# Point mutations in a nanobody directed at CutA

Target, divalent-cation tolerance protein CutA: MQVVLTTCPINEAEKLRESLLKEKLAACALIIPMKESKFLWEGKIDCAEESLLVFKTQKKLAGKLFQRIKDIHPYDIPFIAEVDVKKVNESYERWLNKVLAK

Starting nanobody (VHH): QVQLVESGGGLVQAGGSLRLSCAASGFDFSVWRMEWYRQAPGKEREGVASISSSGHGTRYADSVKGRFTISRDNAKNTVYLQMNSLKPEDTAVYYCNVRNRMFGRIPFEYWGQGTQVTVSA

Predicted structure:
Amino acid sequence: MQVVLTTCPINEAEKLRESLLKEKLAACALIIPMKESKFLWEGKIDCAEESLLVFKTQKKLAGKLFQRIKDIHPYDIPFIAEVDVKKVNESYERWLNKVLAK
Amino acid sequence: QVQLVESGGGLVQAGGSLRLSCAASGFDFSVWRMEWYRQAPGKEREGVASISSSGHGTRYADSVKGRFTISRDNAKNTVYLQMNSLKPEDTAVYYCNVRNRMFGRIPFEYWGQGTQVTVSA
């Protein structure tokens, strides 16, 4: 299985999650509220109120999920990253494969 | 230099259709979201539709859903707005727009000159 990460505005997180679950591109999606993200911006440290989204999906779906997040994301330059899962317990992976089966 | 040039506006009767075009140059059109906005006389500019770089992510204002369709041709660096079932309240100057949004900031934004759409009763 794979994990796909993205960050977005707090008030956009639920809409993004629901869209991708309804399209069956992920079996599970977490929203992790953050205190704030800090970044370098125009020569200064700036901050924004963001949430981290964690999508769990099949390896074969990860590319489609990545591209779909990019298509519907509220940012034009979003952080989106795919993370390889070295090991997951077998019963969880069986559940994930079952719910994403056609 | 970034340029956005709208065309296809005009006078049309209620219930009619128009297709707007926006020709883009001076940036890598194929990697950017494109948007249509409109501004009626005496009103604030409002978002109408947006389309992702791939063409598969679209959004519409509630007032135009089901009547307007945004599309793009990345080979021609052009974004389109098909407007059907036009109403007098759709009368406005229509602008195309490109901007980047990153961390909730907008460091880069360009507007076209606009094209007038007038819908008569």
């Amino acid at each position: 299985m794979q994990v796909v990460l993205t960050t977005c505005p707090i008030n956009e997180a639920e809409k993004l999650r629901e869209s991708l679950l309804k399209e069956k591109l992920a079996a599970c999606a977490l929203i992790i509220p953050m205190k704030e993200s800090k970044f370098l911006w125009e020569g200064k440290i700036d901050c924004a109120e963001e949430s981290l989204l964690v999508f769990k999906t099949q390896k074969k779906l990860a590319g489609k999920l990545f591209q779909r997040i990019k298509d519907i994301h509220p940012y034009d330059i979003p952080f989106i990253a795919e993370v390889d899962v070295k090991k997951v317990n077998e019963s969880y992976e069986r559940w994930l494969n079952k719910v994403l089966a056609k | 230099q970034v340029q956005l040039v709208e065309s296809g506006g005009g006078l049309v009767q209620a219930g009619g259709s128009l297709r707007l075009s926006c020709a883009a140059s001076g940036f890598d059109f194929s990697v950017w979201r494109m948007e249509w906005y409109r501004q009626a006389p005496g009103k604030e500019r409002e978002g109408v539709a947006s389309i992702s770089s791939s063409g598969h992510g679209t959004r519409y204002a509630d007032s135009v859903k089901g009547r307007f369709t945004i599309s793009r041709d990345n080979a021609k660096n052009t974004v389109y707005l098909q407007m059907n079932s036009l109403k007098p309240e759709d009368t406005a100057v229509y602008y195309c727009n490109v901007r980047n949004r990153m961390f909730g900031r907008i460091p880069f934004e360009y507007w076209g000159q606009g094209t007038q759409v007038t819908v008569s009763a």

The site on CutA comprised strand residues (Phe39, Trp41, Asp46 to Ala48, Glu50), helical residues (Lys15, Gln67, Arg68, Lys70 to Ile72) and a loop from His73 to Ile77. Numbering runs sequentially along each chain, without an antibody numbering scheme. All structures and binding outcomes came from computation, and none was measured. The starting nanobody had no reliably modelled position on the target, and each round tested one mutation on the best design so far.

## 1. Arg105 to Ile

Changing Arg105 to Ile in the nanobody's CDR3 loop reduced predicted binding. The mutation replaced a long, positively charged side chain with a branched hydrocarbon. Neither version docked convincingly, so no contact could explain the loss, and Arg105 was kept.

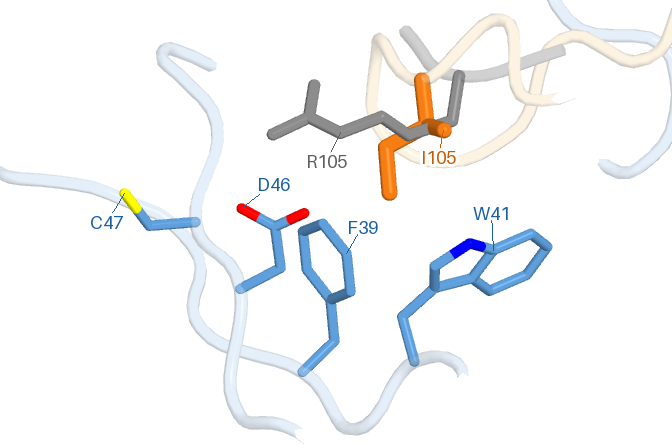
Close-up of Arg105 to Ile with target Phe39, Trp41, Asp46 and Cys47, showing the old side chain in gray, the new one in orange and target residues in blue. Throughout, dashed lines are the polar contacts of just the one model drawn; the text follows the consensus of the predictions, so the two can differ.

## 2. Arg99 to Asn

Checked in silico, Arg99 to Asn in CDR3 looked like a downgrade. Asparagine is shorter and uncharged, but with both placements uncertain, neither difference could be tied to a contact. The starting design stayed in place.

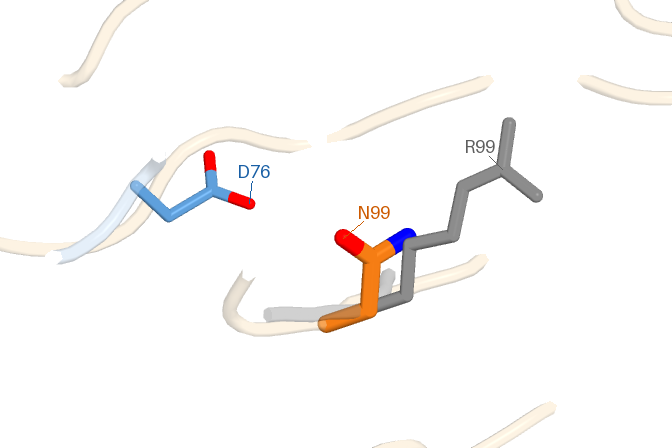
Close-up of Arg99 to Asn with target Asp76.

## 3. Arg101 to Phe

With Arg101 changed to Phe in CDR3, recognition of the target was predicted to deteriorate. An aromatic ring offers packing surface but lacks arginine's charge and hydrogen-bond donors. No dependable complex was available to interpret, and the mutation was dropped.

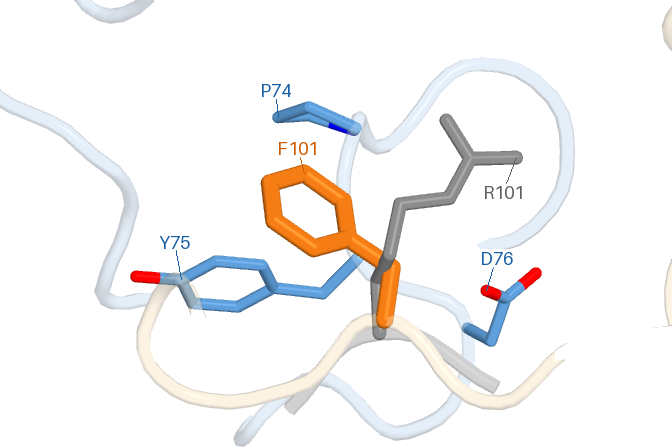
Close-up of Arg101 to Phe with target Pro74, Tyr75 and Asp76.

## 4. Ser54 to Gly

Ser54 to Gly, in CDR2, was expected to weaken binding. It removed a hydroxyl and allowed the backbone more freedom. Either could have mattered, but the docking was unresolved before and after. Serine was retained.

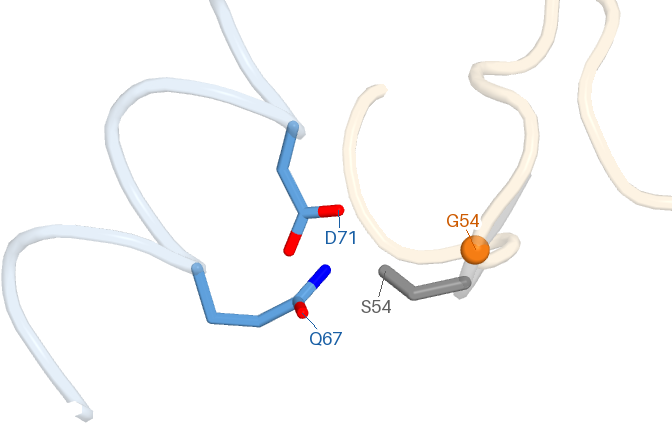
Close-up of Ser54 to Gly with target Gln67 and Asp71.

## 5. Met102 to Ile

On changing Met102 to Ile in CDR3, predicted binding held roughly steady. One hydrophobic side chain replaced another of similar size, and the nanobody still lacked a reliable placement. The mutation was not carried forward.

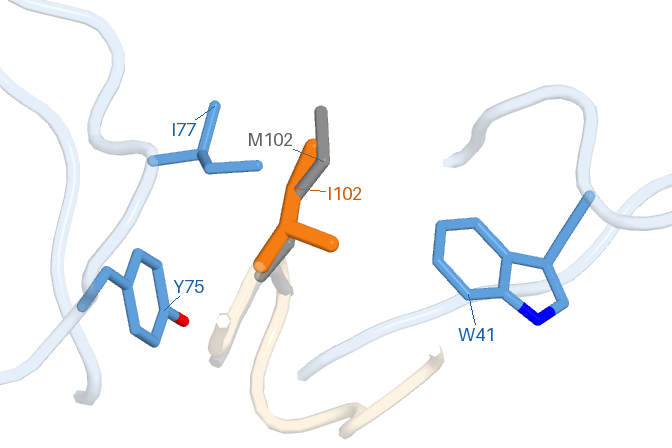
Close-up of Met102 to Ile with target Trp41, Tyr75 and Ile77.

## 6. Arg99 to Lys

The predicted effect of Arg99 to Lys was an improvement over the starting design. A credible complex emerged, in which Lys99 made only marginal contact with target Asp76. Unlike asparagine, lysine preserved the positive charge near this acidic residue, and its slimmer tip may have been easier to accommodate than arginine's. So light a contact did not fully explain the gain. This became the best design so far.

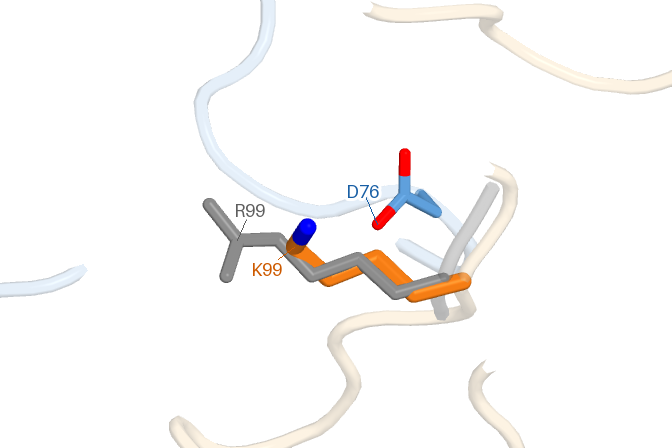
Close-up of Arg99 to Lys with target Asp76.

## 7. Arg101 to Leu

Arg101 to Leu looked like a severe downgrade in the calculations. Arg101 had rested against target Tyr75 and Asp76 and formed a salt bridge with Asp76, while its backbone hydrogen-bonded to Asp76 and to the main chain of both Asp76 and Ile77. With leucine, the complex could no longer be modelled reliably.

Neither leucine nor phenylalanine can pair with a carboxylate, which suggested that the salt bridge helped hold the two backbones together. Arginine stayed.

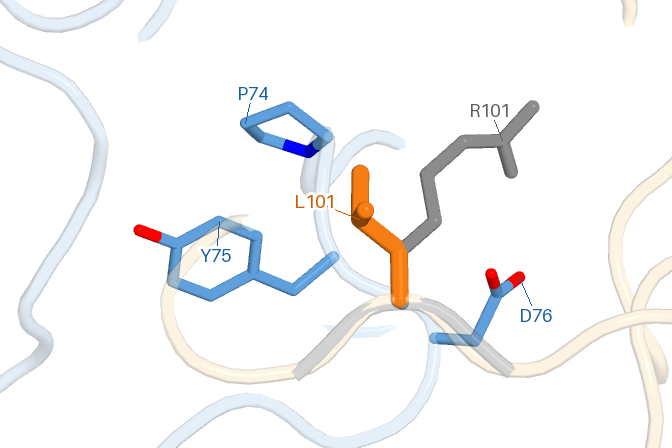
Close-up of Arg101 to Leu with target Pro74, Tyr75 and Asp76.

## 8. Pro107 to Ala

With Pro107 changed to Ala in CDR3, recognition was predicted to improve. Both residues lay against target Trp41, and the new contacts appeared elsewhere: nanobody Trp32 in CDR1 met target Asp76, and the backbone of nanobody Gly104 hydrogen-bonded to target Tyr75. Removing proline's backbone constraint may have let the loop settle more closely. Ala107 joined Lys99 in the best design so far.

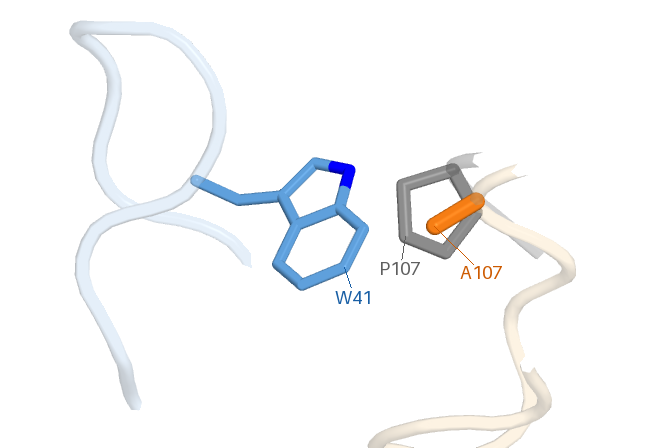
Close-up of Pro107 to Ala with target Trp41.

## 9. Phe103 to Thr

Phe103 to Thr, in CDR3, was expected to weaken binding sharply. The phenyl ring had packed against target Phe39 and Trp41, whereas the threonine variant had no trustworthy placement. A small polar side chain was probably a poor partner for these aromatic rings, and the mutation was discarded.

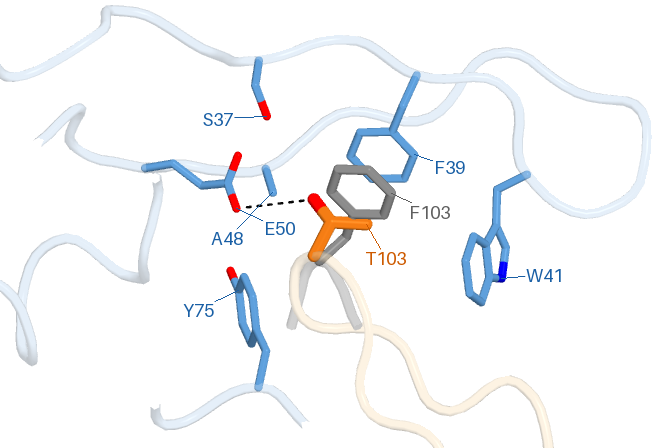
Close-up of Phe103 to Thr with target Ser37, Phe39, Trp41, Ala48, Glu50 and Tyr75.

## 10. Ser52 to Asn

On changing Ser52 to Asn in CDR2, predicted binding deteriorated greatly. Ser52 had sat against target Asp71 and hydrogen-bonded to it, and with asparagine the docking became uncertain. An amide can also donate hydrogen bonds, so its extra bulk or different geometry was the likelier difficulty. Ser52 was kept.

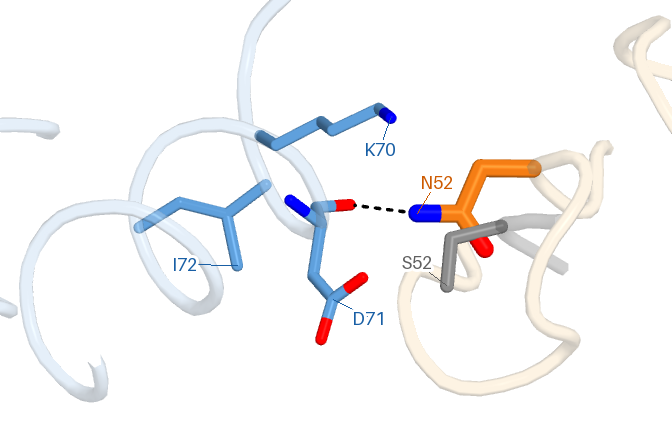
Close-up of Ser52 to Asn with target Lys70, Asp71 and Ile72.

## 11. Met102 to Gln

The computed effect of Met102 to Gln was about neutral. Glutamine lay against target Trp41 and Ile77, as methionine had. Together with the isoleucine result, this suggested that the position tolerated medium-sized side chains of differing polarity. Methionine remained.

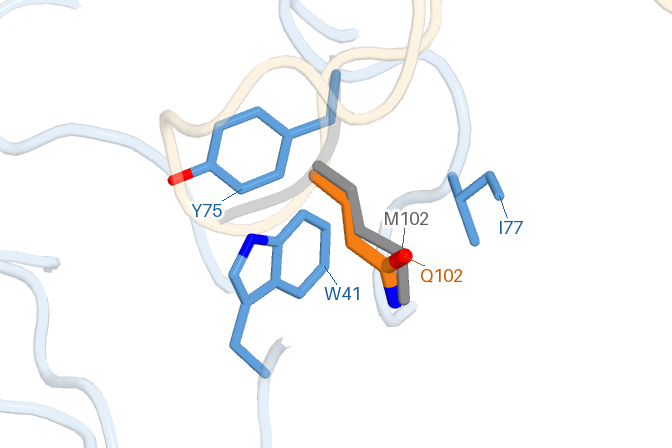
Close-up of Met102 to Gln with target Trp41, Tyr75 and Ile77.

## 12. Phe103 to Val

Modelling marked Phe103 to Val as a downgrade. Valine still touched target Phe39 and Trp41, but nanobody Arg101 lost its packing against target Asp76. Valine resembles threonine in shape, so its milder penalty suggested that nonpolar character helped here, without making up for the missing ring. The mutation was not adopted.

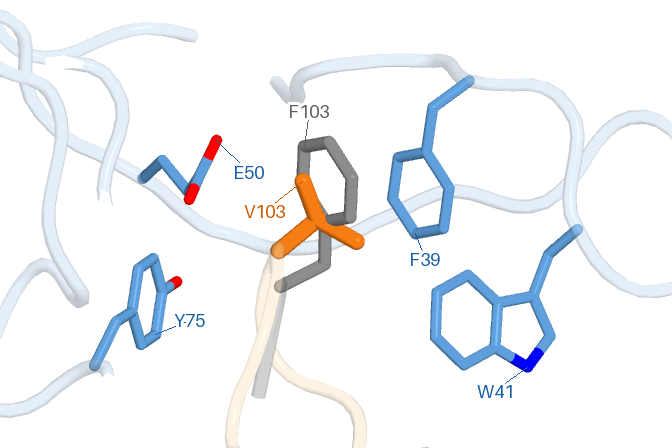
Close-up of Phe103 to Val with target Phe39, Trp41, Glu50 and Tyr75.

## 13. Ser54 to Thr

With Ser54 changed to Thr, recognition was predicted to decline. Both residues hydrogen-bonded to target Asp71, so the contacts did not explain the difference. Since glycine had also fared worse, the position may have suited a hydroxyl without an adjoining methyl group. Serine stayed.

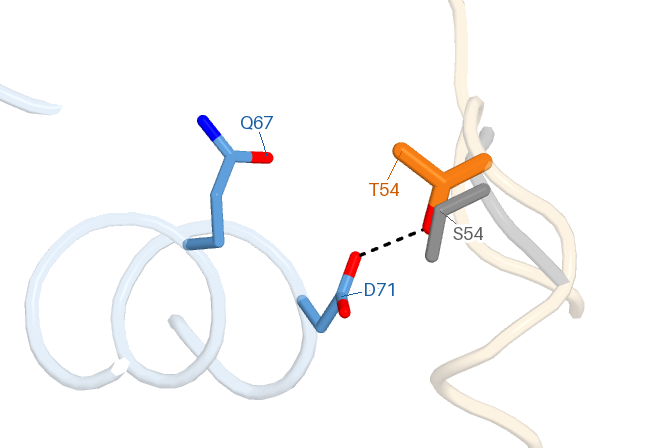
Close-up of Ser54 to Thr with target Gln67 and Asp71.

## 14. Arg105 to Val

Arg105 to Val was expected to weaken binding substantially. Arg105 had lain along target Trp41, formed a salt bridge with Asp46 and hydrogen-bonded to the backbone of Cys47. The valine variant did not dock reliably. Like isoleucine, valine lacks both the reach and the polar tip for this combination, which probably accounted for the loss. Arg105 was retained.

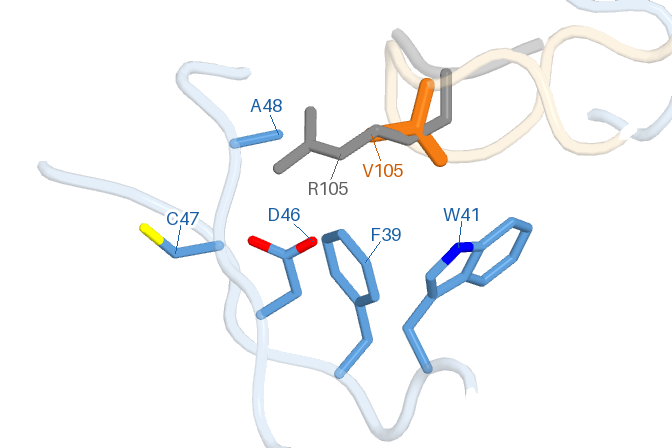
Close-up of Arg105 to Val with target Phe39, Trp41, Asp46, Cys47 and Ala48.

## 15. Phe103 to Arg

On changing Phe103 to Arg, predicted binding fell below that of the best design so far. Arginine kept the contact with target Phe39, packed against Glu50 and Tyr75, hydrogen-bonded to Ser37 and formed a salt bridge with Glu50. However, it gave up Trp41, and the backbone of nanobody Gly104 lost its hydrogen bond to Tyr75. The new polar interactions apparently did not compensate, and phenylalanine stayed.

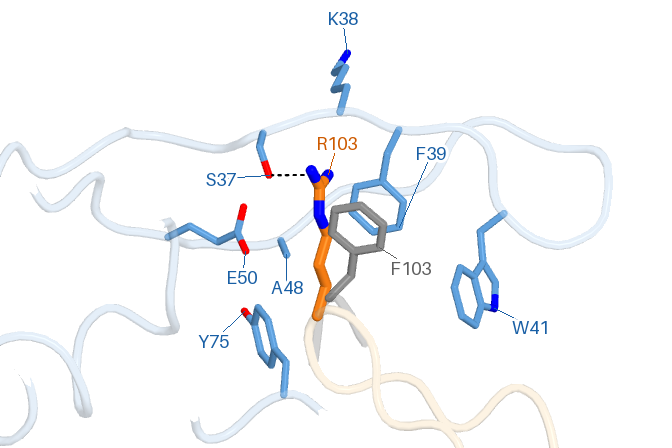
Close-up of Phe103 to Arg with target Ser37, Lys38, Phe39, Trp41, Ala48, Glu50 and Tyr75.

## 16. Asn100 to Gly

The predicted effect of Asn100 to Gly, in CDR3, was a large improvement. Asparagine had packed against target Ile77, whereas glycine only grazed Asp76 and Ile77, so added contact did not explain the gain. Removing the side chain may have relieved crowding, or permitted a backbone shape that suited the neighbouring Arg101. The mutation was kept.

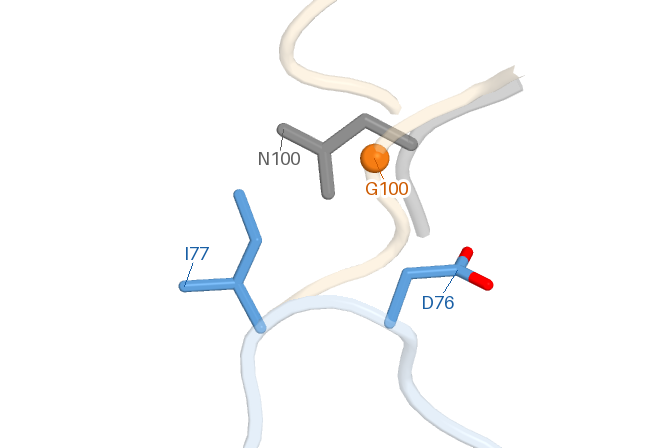
Close-up of Asn100 to Gly with target Asp76 and Ile77.

## The best design and what the target favors

The best design overall combined Arg99 to Lys, Pro107 to Ala and Asn100 to Gly. It was predicted to bind far better than the starting nanobody, although its modelled interface carried only moderate confidence.

Final nanobody: QVQLVESGGGLVQAGGSLRLSCAASGFDFSVWRMEWYRQAPGKEREGVASISSSGHGTRYADSVKGRFTISRDNAKNTVYLQMNSLKPEDTAVYYCNVKGRMFGRIAFEYWGQGTQVTVSA

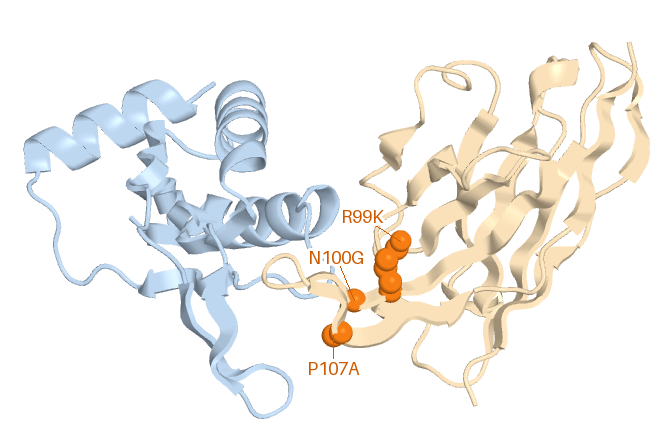
The whole final complex, with the target in pale blue, the nanobody in pale orange and the side chains that differ from the start as orange spheres.

Several contacts in this model involved positions that were never varied. Nanobody Trp32 packed against target Asp76 and Ile77, and nanobody Arg33 formed a salt bridge with Asp76 and a hydrogen bond to the His73 backbone. The backbone of nanobody His56 hydrogen-bonded to target Arg68. Nanobody Arg59 lay near target Lys15, a possible source of repulsion.

The predictions favored arginine at nanobody positions 101 and 105, paired with target Asp76 and Asp46 respectively, and phenylalanine at 103 against target Phe39 and Trp41. Target Asp71 was best served by the small hydroxyl side chains of nanobody Ser52 and Ser54. Around the main CDR3 contacts, the models preferred lysine at 99, glycine at 100 and alanine at 107, perhaps because these let the loop fit more closely, while position 102 was tolerant. They argued against hydrophobic replacements for Arg101 or Arg105, larger side chains at either serine, glycine at 54, asparagine at 99, and giving up the ring at 103, even for a new salt bridge.